Tuning a minibinder against an Enterobacterales immunity protein

The target is an immunity protein from Enterobacterales, or possibly one domain of it: MIDLDRLAKEENISDVIAFLVRGEGGFGYPQMDRFFSRHNFSVIGNGEFIRVFEQLRQNGIVVWGDKMLVKKGPNWKEPKFVTEKKYGIE

The starting design is a 68-residue minibinder: DEENLSESEKEILEYLKRKAKRFRNNPNKRDARLLLRYFKEAGVSIEEYSGYKRFRELIEFLKKIASQ

Predicted structure:
């Protein structure tokens, strides 16, 4: 079981965003905003989330799907905390 | 009214409600412009939802913030 609060607070938020969109169906931008609002509000409140998301989009890490869905982009890579098996995620 | 929206559309509307609250408390022209751009880029047709009063009102509010 993944400690979402620890993940959201301890990991680089660019890596967390990459993790959230990992599945084939992607992850909705409104749901991503809600995730950080719940688990690490400071990055929403200080503007860091939207700024980091824009960087990931510009760098091809994530791309837009329809209806504000966010999907893996051509430069997407597994987040470091996944490849290092920090939380036991495969 | 809101019952005719798909699940994804309901999530977008709820997201807009949360952002409207935050923009009322702390207006930010640059963030409002970015959000409106994201709707365009993310395939959300504002015209498609213009018949929904709550959605229209939230979008008009964002446009006001973005144009200040």
């Amino acid at each position: 079981m993944i400690d979402l609060d620890r993940l959201a607070k301890e990991e680089n938020i660019s890596d967390v965003i990459a993790f959230l969109v990992r599945g084939e169906g992607g992850f909705g931008y409104p749901q991503m905003d809600r995730f950080f609002s719940r688990h690490n509000f400071s990055v929403i409140g200080n503007g860091e989330f939207i700024r980091v998301f824009e960087q990931l989009r510009q760098n091809g890490i994530v791309v837009w799907g329809d209806k504000m869905l966010v999907k893996k982009g051509p430069n997407w890579k597994e987040p470091k905390f996944v490849t290092e098996k920090k939380y036991g995620i495969e | 009214d809101e019952e005719n929206l798909s699940e994804s559309e309901k999530e977008i509307l709820e997201y807009l409600k949360r952002k409207a609250k935050r923009f009322r408390n702390n207006p930010n022209k640059r963030d409002a412009r970015l959000l409106l751009r994201y709707f365009k880029e993310a395939g959300v047709s504002i015209e498609e939802y213009s018949g929904y009063k709550r959605f229209r009102e939230l979008i008009e509010f964002l446009k006001k913030i973005a144009s200040q």

The target's site combines hydrophobic side chains, including Tyr29, Pro30, Ile50, Trp64 and Met68, with charged ones: Asp33, Arg34, Arg51, Glu54, Arg57 and Lys67. The binder meets it with two helices and a loop. All structures and outcomes here are model predictions, so experiments might tell a different story. Each mutant is built from, and compared with, the best design so far, called the template.

The first mutant, E9D/Y15L/L34Q, comes out ahead in the prediction. On the binder's first helix, Asp9 keeps the salt bridge to target Lys67, while Leu15 covers target Tyr29, Pro30 and Asp33 as tyrosine did and adds Met68. On the second helix, Gln34 stays against target Ile50 but leaves Glu54. No single mutation can take the credit, and all three enter the template.

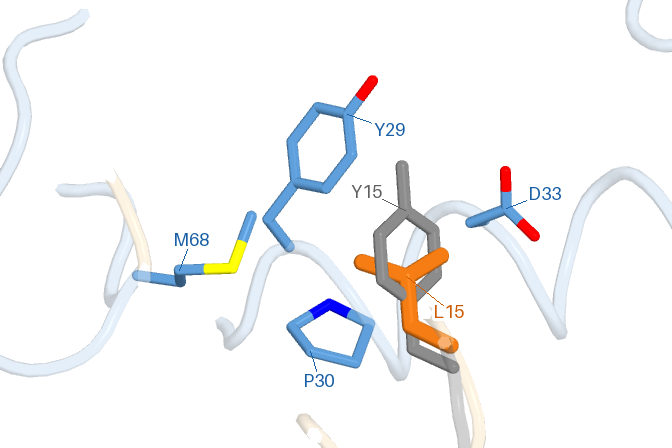
Y15L beside target Tyr29, Pro30, Asp33 and Met68, with the old side chain gray, the new one orange and target residues blue. Here and below, any dashes link polar atoms that lie close in one sampled model; the discussion ignores those that don't recur across predictions.

Y38V is predicted to improve binding. In the template, this second-helix tyrosine contacts only target Tyr29. Valine gives up a hydrogen bond there but nestles against Tyr29, Ile50 and Trp64, and binder Glu41 regains a salt bridge to target Arg57. A compact side chain probably lets the helix settle better, and Val38 is kept.

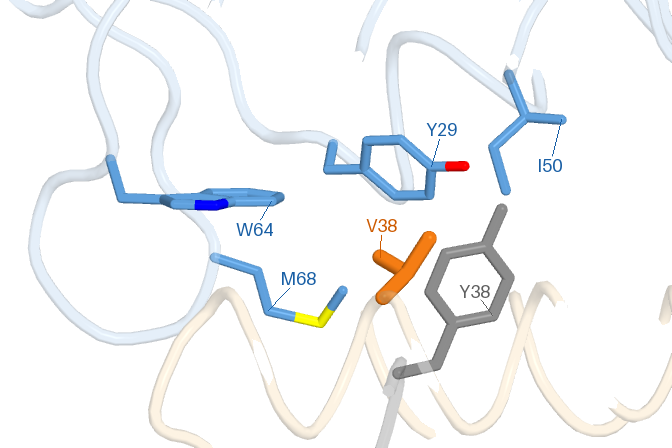
Y38V among target Tyr29, Ile50, Trp64 and Met68.

D9L/E11P/D31F ranks far lower. The binder loses its salt bridges from position 9 to target Lys67 and from position 11 to target Arg34, its new Phe31 rests on target Gly47, and the pose shifts. Proline may also distort the first helix, though the effects cannot be separated.

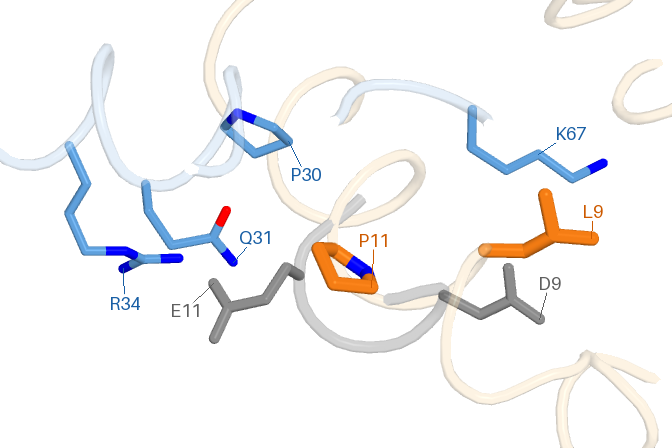
E11P and D9L with target Pro30, Gln31, Arg34 and Lys67.

R22L is predicted to bind better and joins the template. Arginine and leucine at this first-helix position both only graze target Phe41, Ile44 and Gly45, so local contacts do not explain the gain. It may come from the second helix, where binder Asp31 now pairs with target Arg51 and binder Leu35 meets target Ile50.

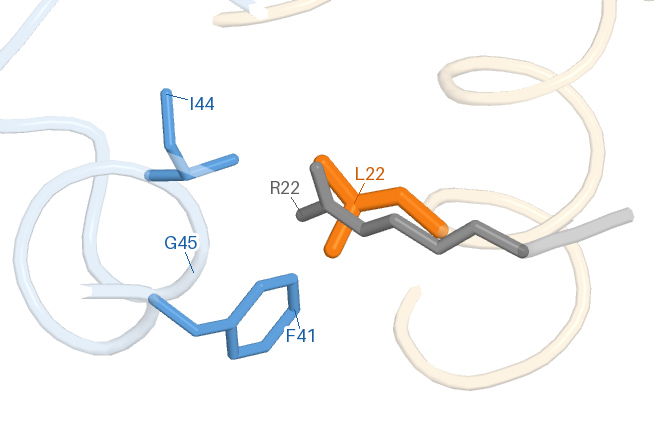
R22L near target Phe41, Ile44 and Gly45.

E41M comes out far behind in the prediction. Methionine gives up the second helix's salt bridge to target Arg57 and, in a shifted pose, lies against target Tyr29, Ile50 and Trp64. Binder Asp31, Leu35 and Val38 all lose contacts, so the rearrangement may be the real cost.

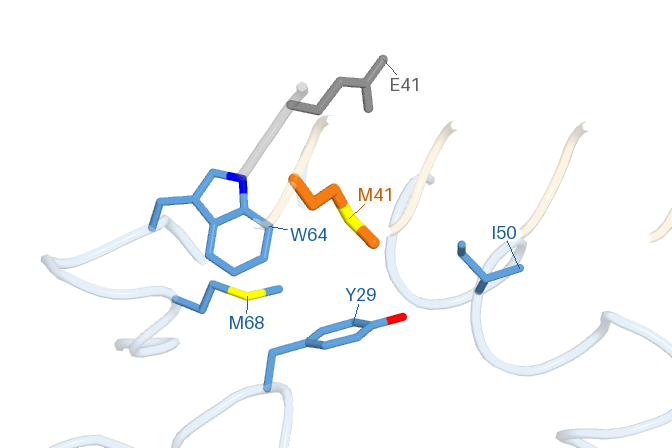
E41M with target Tyr29, Ile50, Trp64 and Met68, the old binder overlaid on the new pose.

With E11D, the ranking hardly moves. The shorter acid still touches target Pro30 and Gln31, trading the salt bridge to Arg34 for a hydrogen bond to Gln31, apparently an even exchange. The template keeps Glu11.

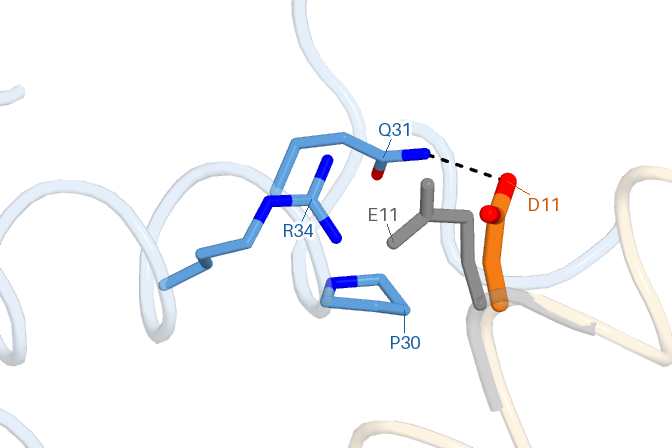
E11D beside target Pro30, Gln31 and Arg34.

E11D/F39A/E41M is predicted to impair binding severely. Binder Phe39, on the second helix, leaned on target Met68, which alanine scarcely reaches, and binder Met41 again lacks the bridge to target Arg57. Since E11D alone is neutral, suspicion falls on the other two.

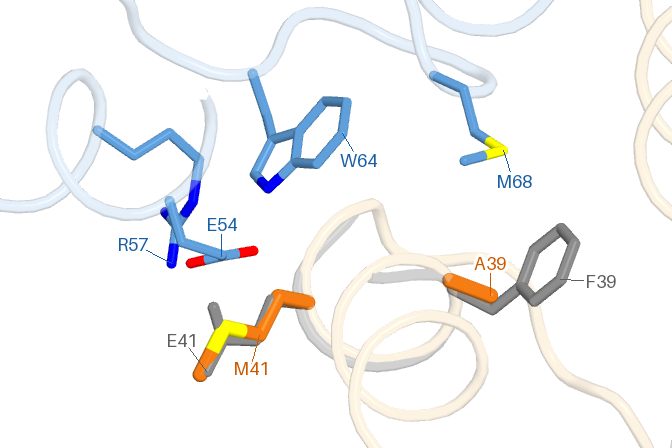
E41M and F39A with target Glu54, Arg57, Trp64 and Met68.

Q34L, which restores the starting residue, ranks about level and is not kept. Leucine retains glutamine's contact with target Ile50 and adds Arg51. The tie hints that L34Q contributed little to the first mutant's gain, although its surroundings have since changed.

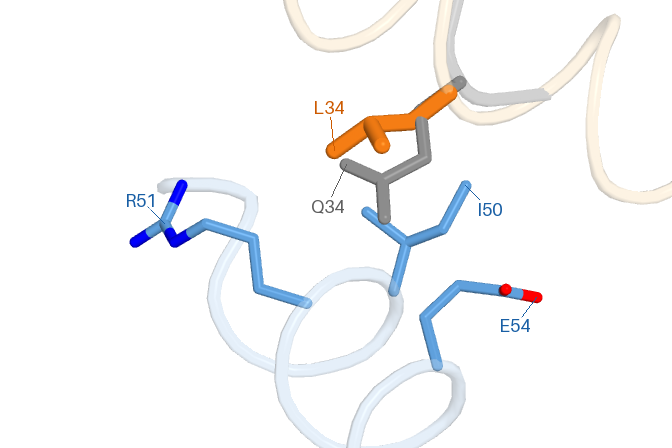
Q34L beside target Ile50, Arg51 and Glu54.

E11D/E41M/Q68L leaves predicted binding about the same, and the template stands. Binder Asp11 hydrogen-bonds to target Gln31, binder Met41 leaves target Arg57 to rest on Glu54, and the binder's last residue has no stable contact before or after. The Arg57 salt bridge is thus not always needed, though the contacts do not reveal why this combination tolerates its loss.

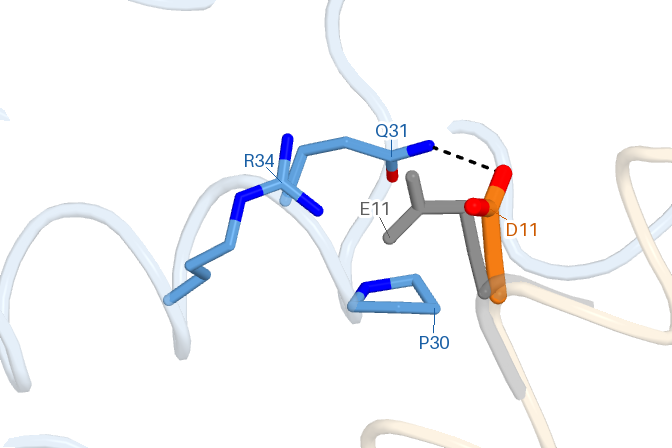
E11D in the triple mutant, with target Pro30, Gln31 and Arg34.

L35K is far inferior by the score. The second-helix leucine sat against target Ile50, and with lysine the model finds no reliable placement for the binder. Burying a charge against a hydrophobic surface is a likely cause.

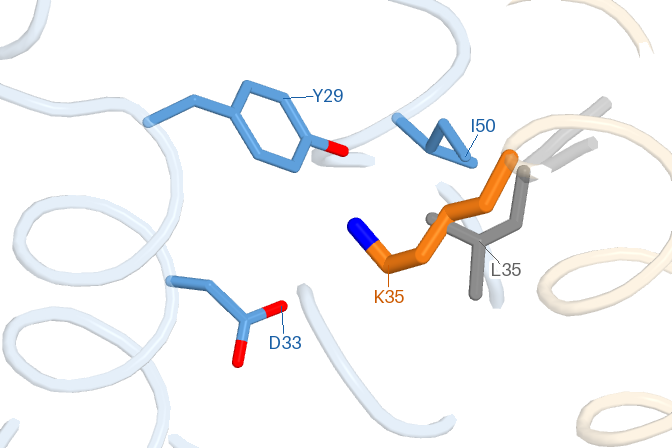
L35K overlaid on the template's pose, with target Tyr29, Asp33 and Ile50.

K19R also ranks far lower. Binder Lys19, on the first helix, formed a salt bridge with target Asp33, and the mutant's pose is too uncertain to read. Arginine keeps the charge, so its broader tip may be the problem.

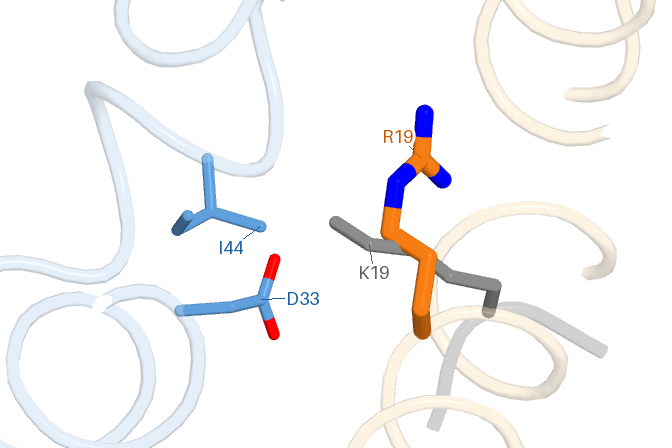
K19R overlaid on the template's pose, with target Asp33 and Ile44.

Q34W is predicted to bind worse. Tryptophan touches target Glu54 as well as Ile50, but binder Leu35 loses its own hold on Ile50. The large ring seems to gain contact at its neighbor's expense.

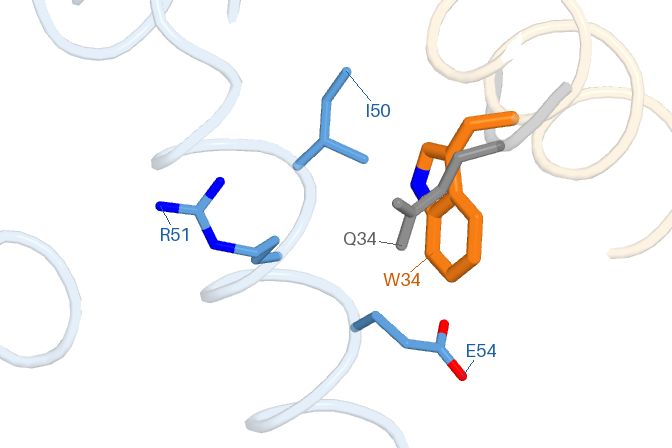
Q34W beside target Ile50, Arg51 and Glu54.

L15F comes out behind in the prediction. Phenylalanine keeps leucine's partners and adds target Met68, yet binder Asp9, Glu11 and Ile12 lose contacts with target Lys67, Pro30 and Met68, respectively. An aromatic ring may be too bulky here, which would fit the earlier gain when tyrosine was replaced.

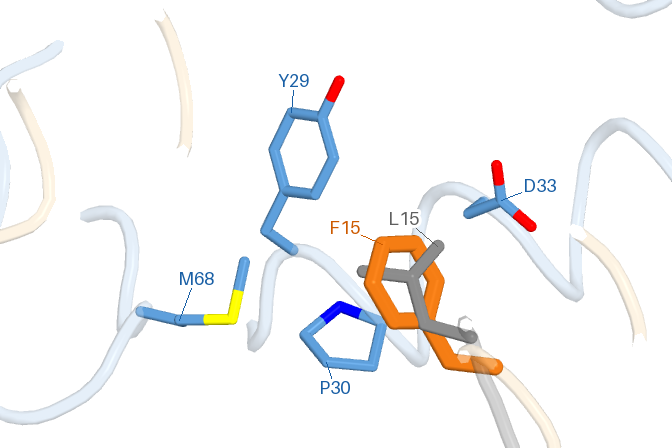
L15F among target Tyr29, Pro30, Asp33 and Met68.

R30Q makes no real difference to the ranking and is set aside. It removes a second-helix positive charge near target Arg51, leaving a glutamine with no lasting target contact. Any repulsion there appears to cost little.

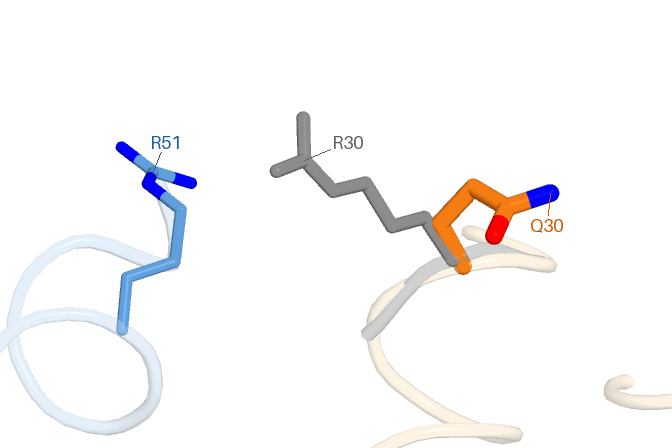
R30Q near target Arg51.

E11Q/V38M/E41A is predicted to bind far worse. Neutralizing the two binder acids removes their salt bridges to target Arg34 and Arg57. Binder Met38 keeps target Tyr29 and reaches Met68, but loses valine's contacts with Ile50 and Trp64. Any of these changes could contribute.

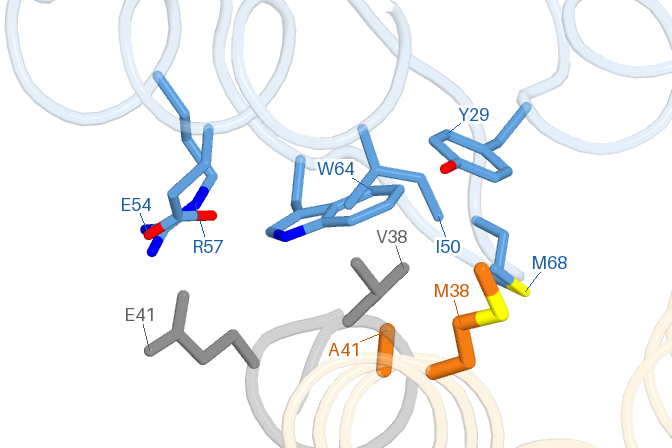
V38M and E41A with target Tyr29, Ile50, Glu54, Arg57, Trp64 and Met68.

L15S/R18D/Q34L falls far behind in the prediction, with no trustworthy pose. Binder Arg18, on the first helix, paired with target Asp33 and hydrogen-bonded to the backbone of Pro30. Aspartate would probably repel Asp33, while serine removes most of binder Leu15's hydrophobic surface. Q34L, neutral alone, is the least likely culprit.

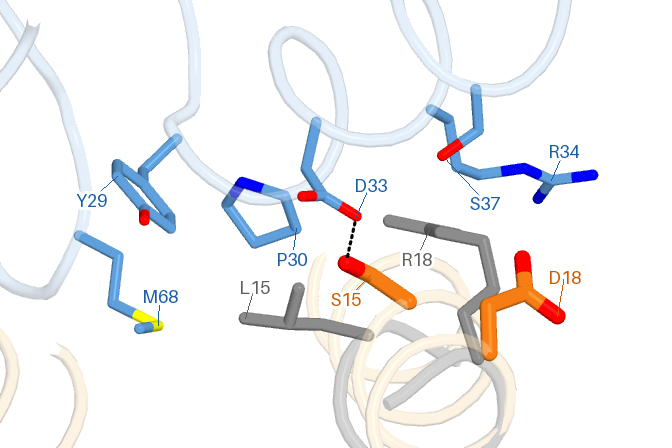
L15S and R18D with target Tyr29, Pro30, Asp33, Arg34, Ser37 and Met68.

L15I/V38A/E41R ranks far below the template, and the model cannot settle on a binding mode. Isoleucine changes the shape offered to target Tyr29 and Pro30, alanine probably underfills valine's niche, and arginine would face target Arg57 with a like charge. Their separate costs are unknown.

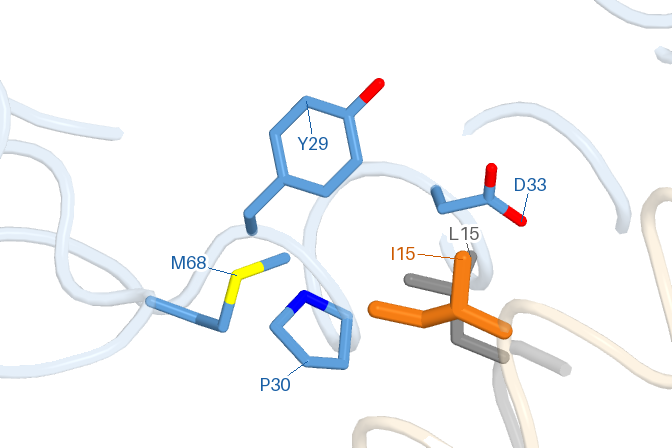
L15I with target Tyr29, Pro30, Asp33 and Met68.

E11D/L15K/L35A is predicted to impair binding greatly, again without a dependable pose. Lysine brings a charge to where leucine met target Tyr29 and Pro30, and alanine shortens the side chain that reached target Ile50. Hydrophobic contact plausibly suffers on both helices.

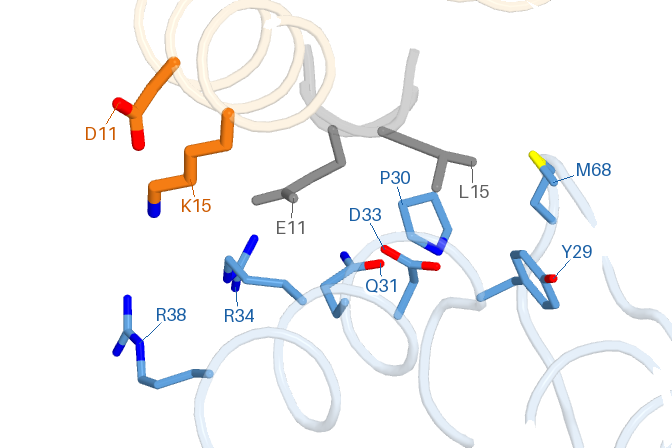
L15K and E11D overlaid on the template's pose, with target residues including Tyr29, Pro30, Gln31 and Arg34.

A42F is markedly inferior by the score. Like alanine, the second-helix phenylalanine touches target Trp64 and Met68, while binder Glu41 loses some packing against target Arg57. That change hardly explains so large a drop, but the ring may crowd a spot suited to a methyl group.

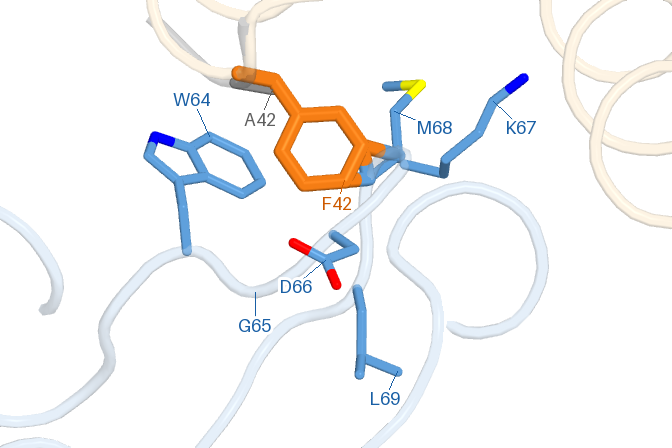
A42F beside the target stretch from Trp64 to Leu69.

The best design overall is E9D/Y15L/R22L/L34Q/Y38V, which ranks far higher than the start and has a confidently predicted interface: DEENLSESDKEILELLKRKAKLFRNNPNKRDARQLLRVFKEAGVSIEEYSGYKRFRELIEFLKKIASQ

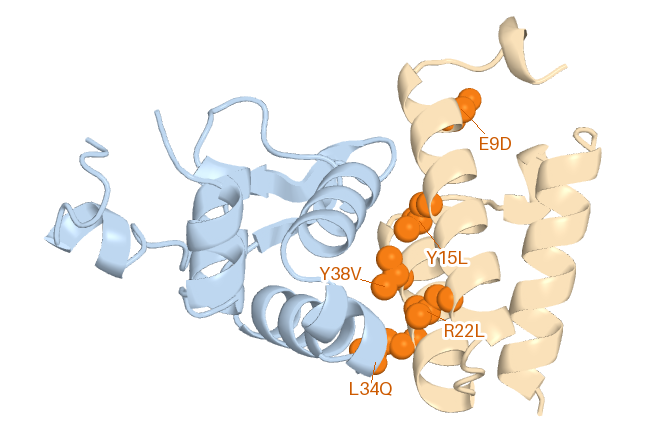
The final complex, with the target pale blue, the binder pale orange and side chains that differ from the start as orange spheres.

Against this target, the predictions favor a closely fitted hydrophobic center. That means binder Leu15 on target Tyr29 and Pro30, binder Leu35 on target Ile50, a compact binder Val38 among target Tyr29, Ile50 and Trp64, and a small binder Ala42 against target Trp64 and Met68. Binder Ile12, Phe39 and Val44 also cover that methionine, and leucine is preferred to arginine at binder position 22 despite little direct contact.

Around this center, the favored design pairs opposite charges: binder Arg18 and Lys19 with target Asp33, and binder Asp9, Glu11, Asp31 and Glu41 with target Lys67, Arg34, Arg51 and Arg57, respectively. On the binder, glutamate is the safer choice at 41, although one combination does without it, and positions 11, 30 and 34 accept some modest changes. The predictions argue against aromatic bulk at 15, 34, 38 and 42, lysine at 35, and even the conservative swap to arginine at 19.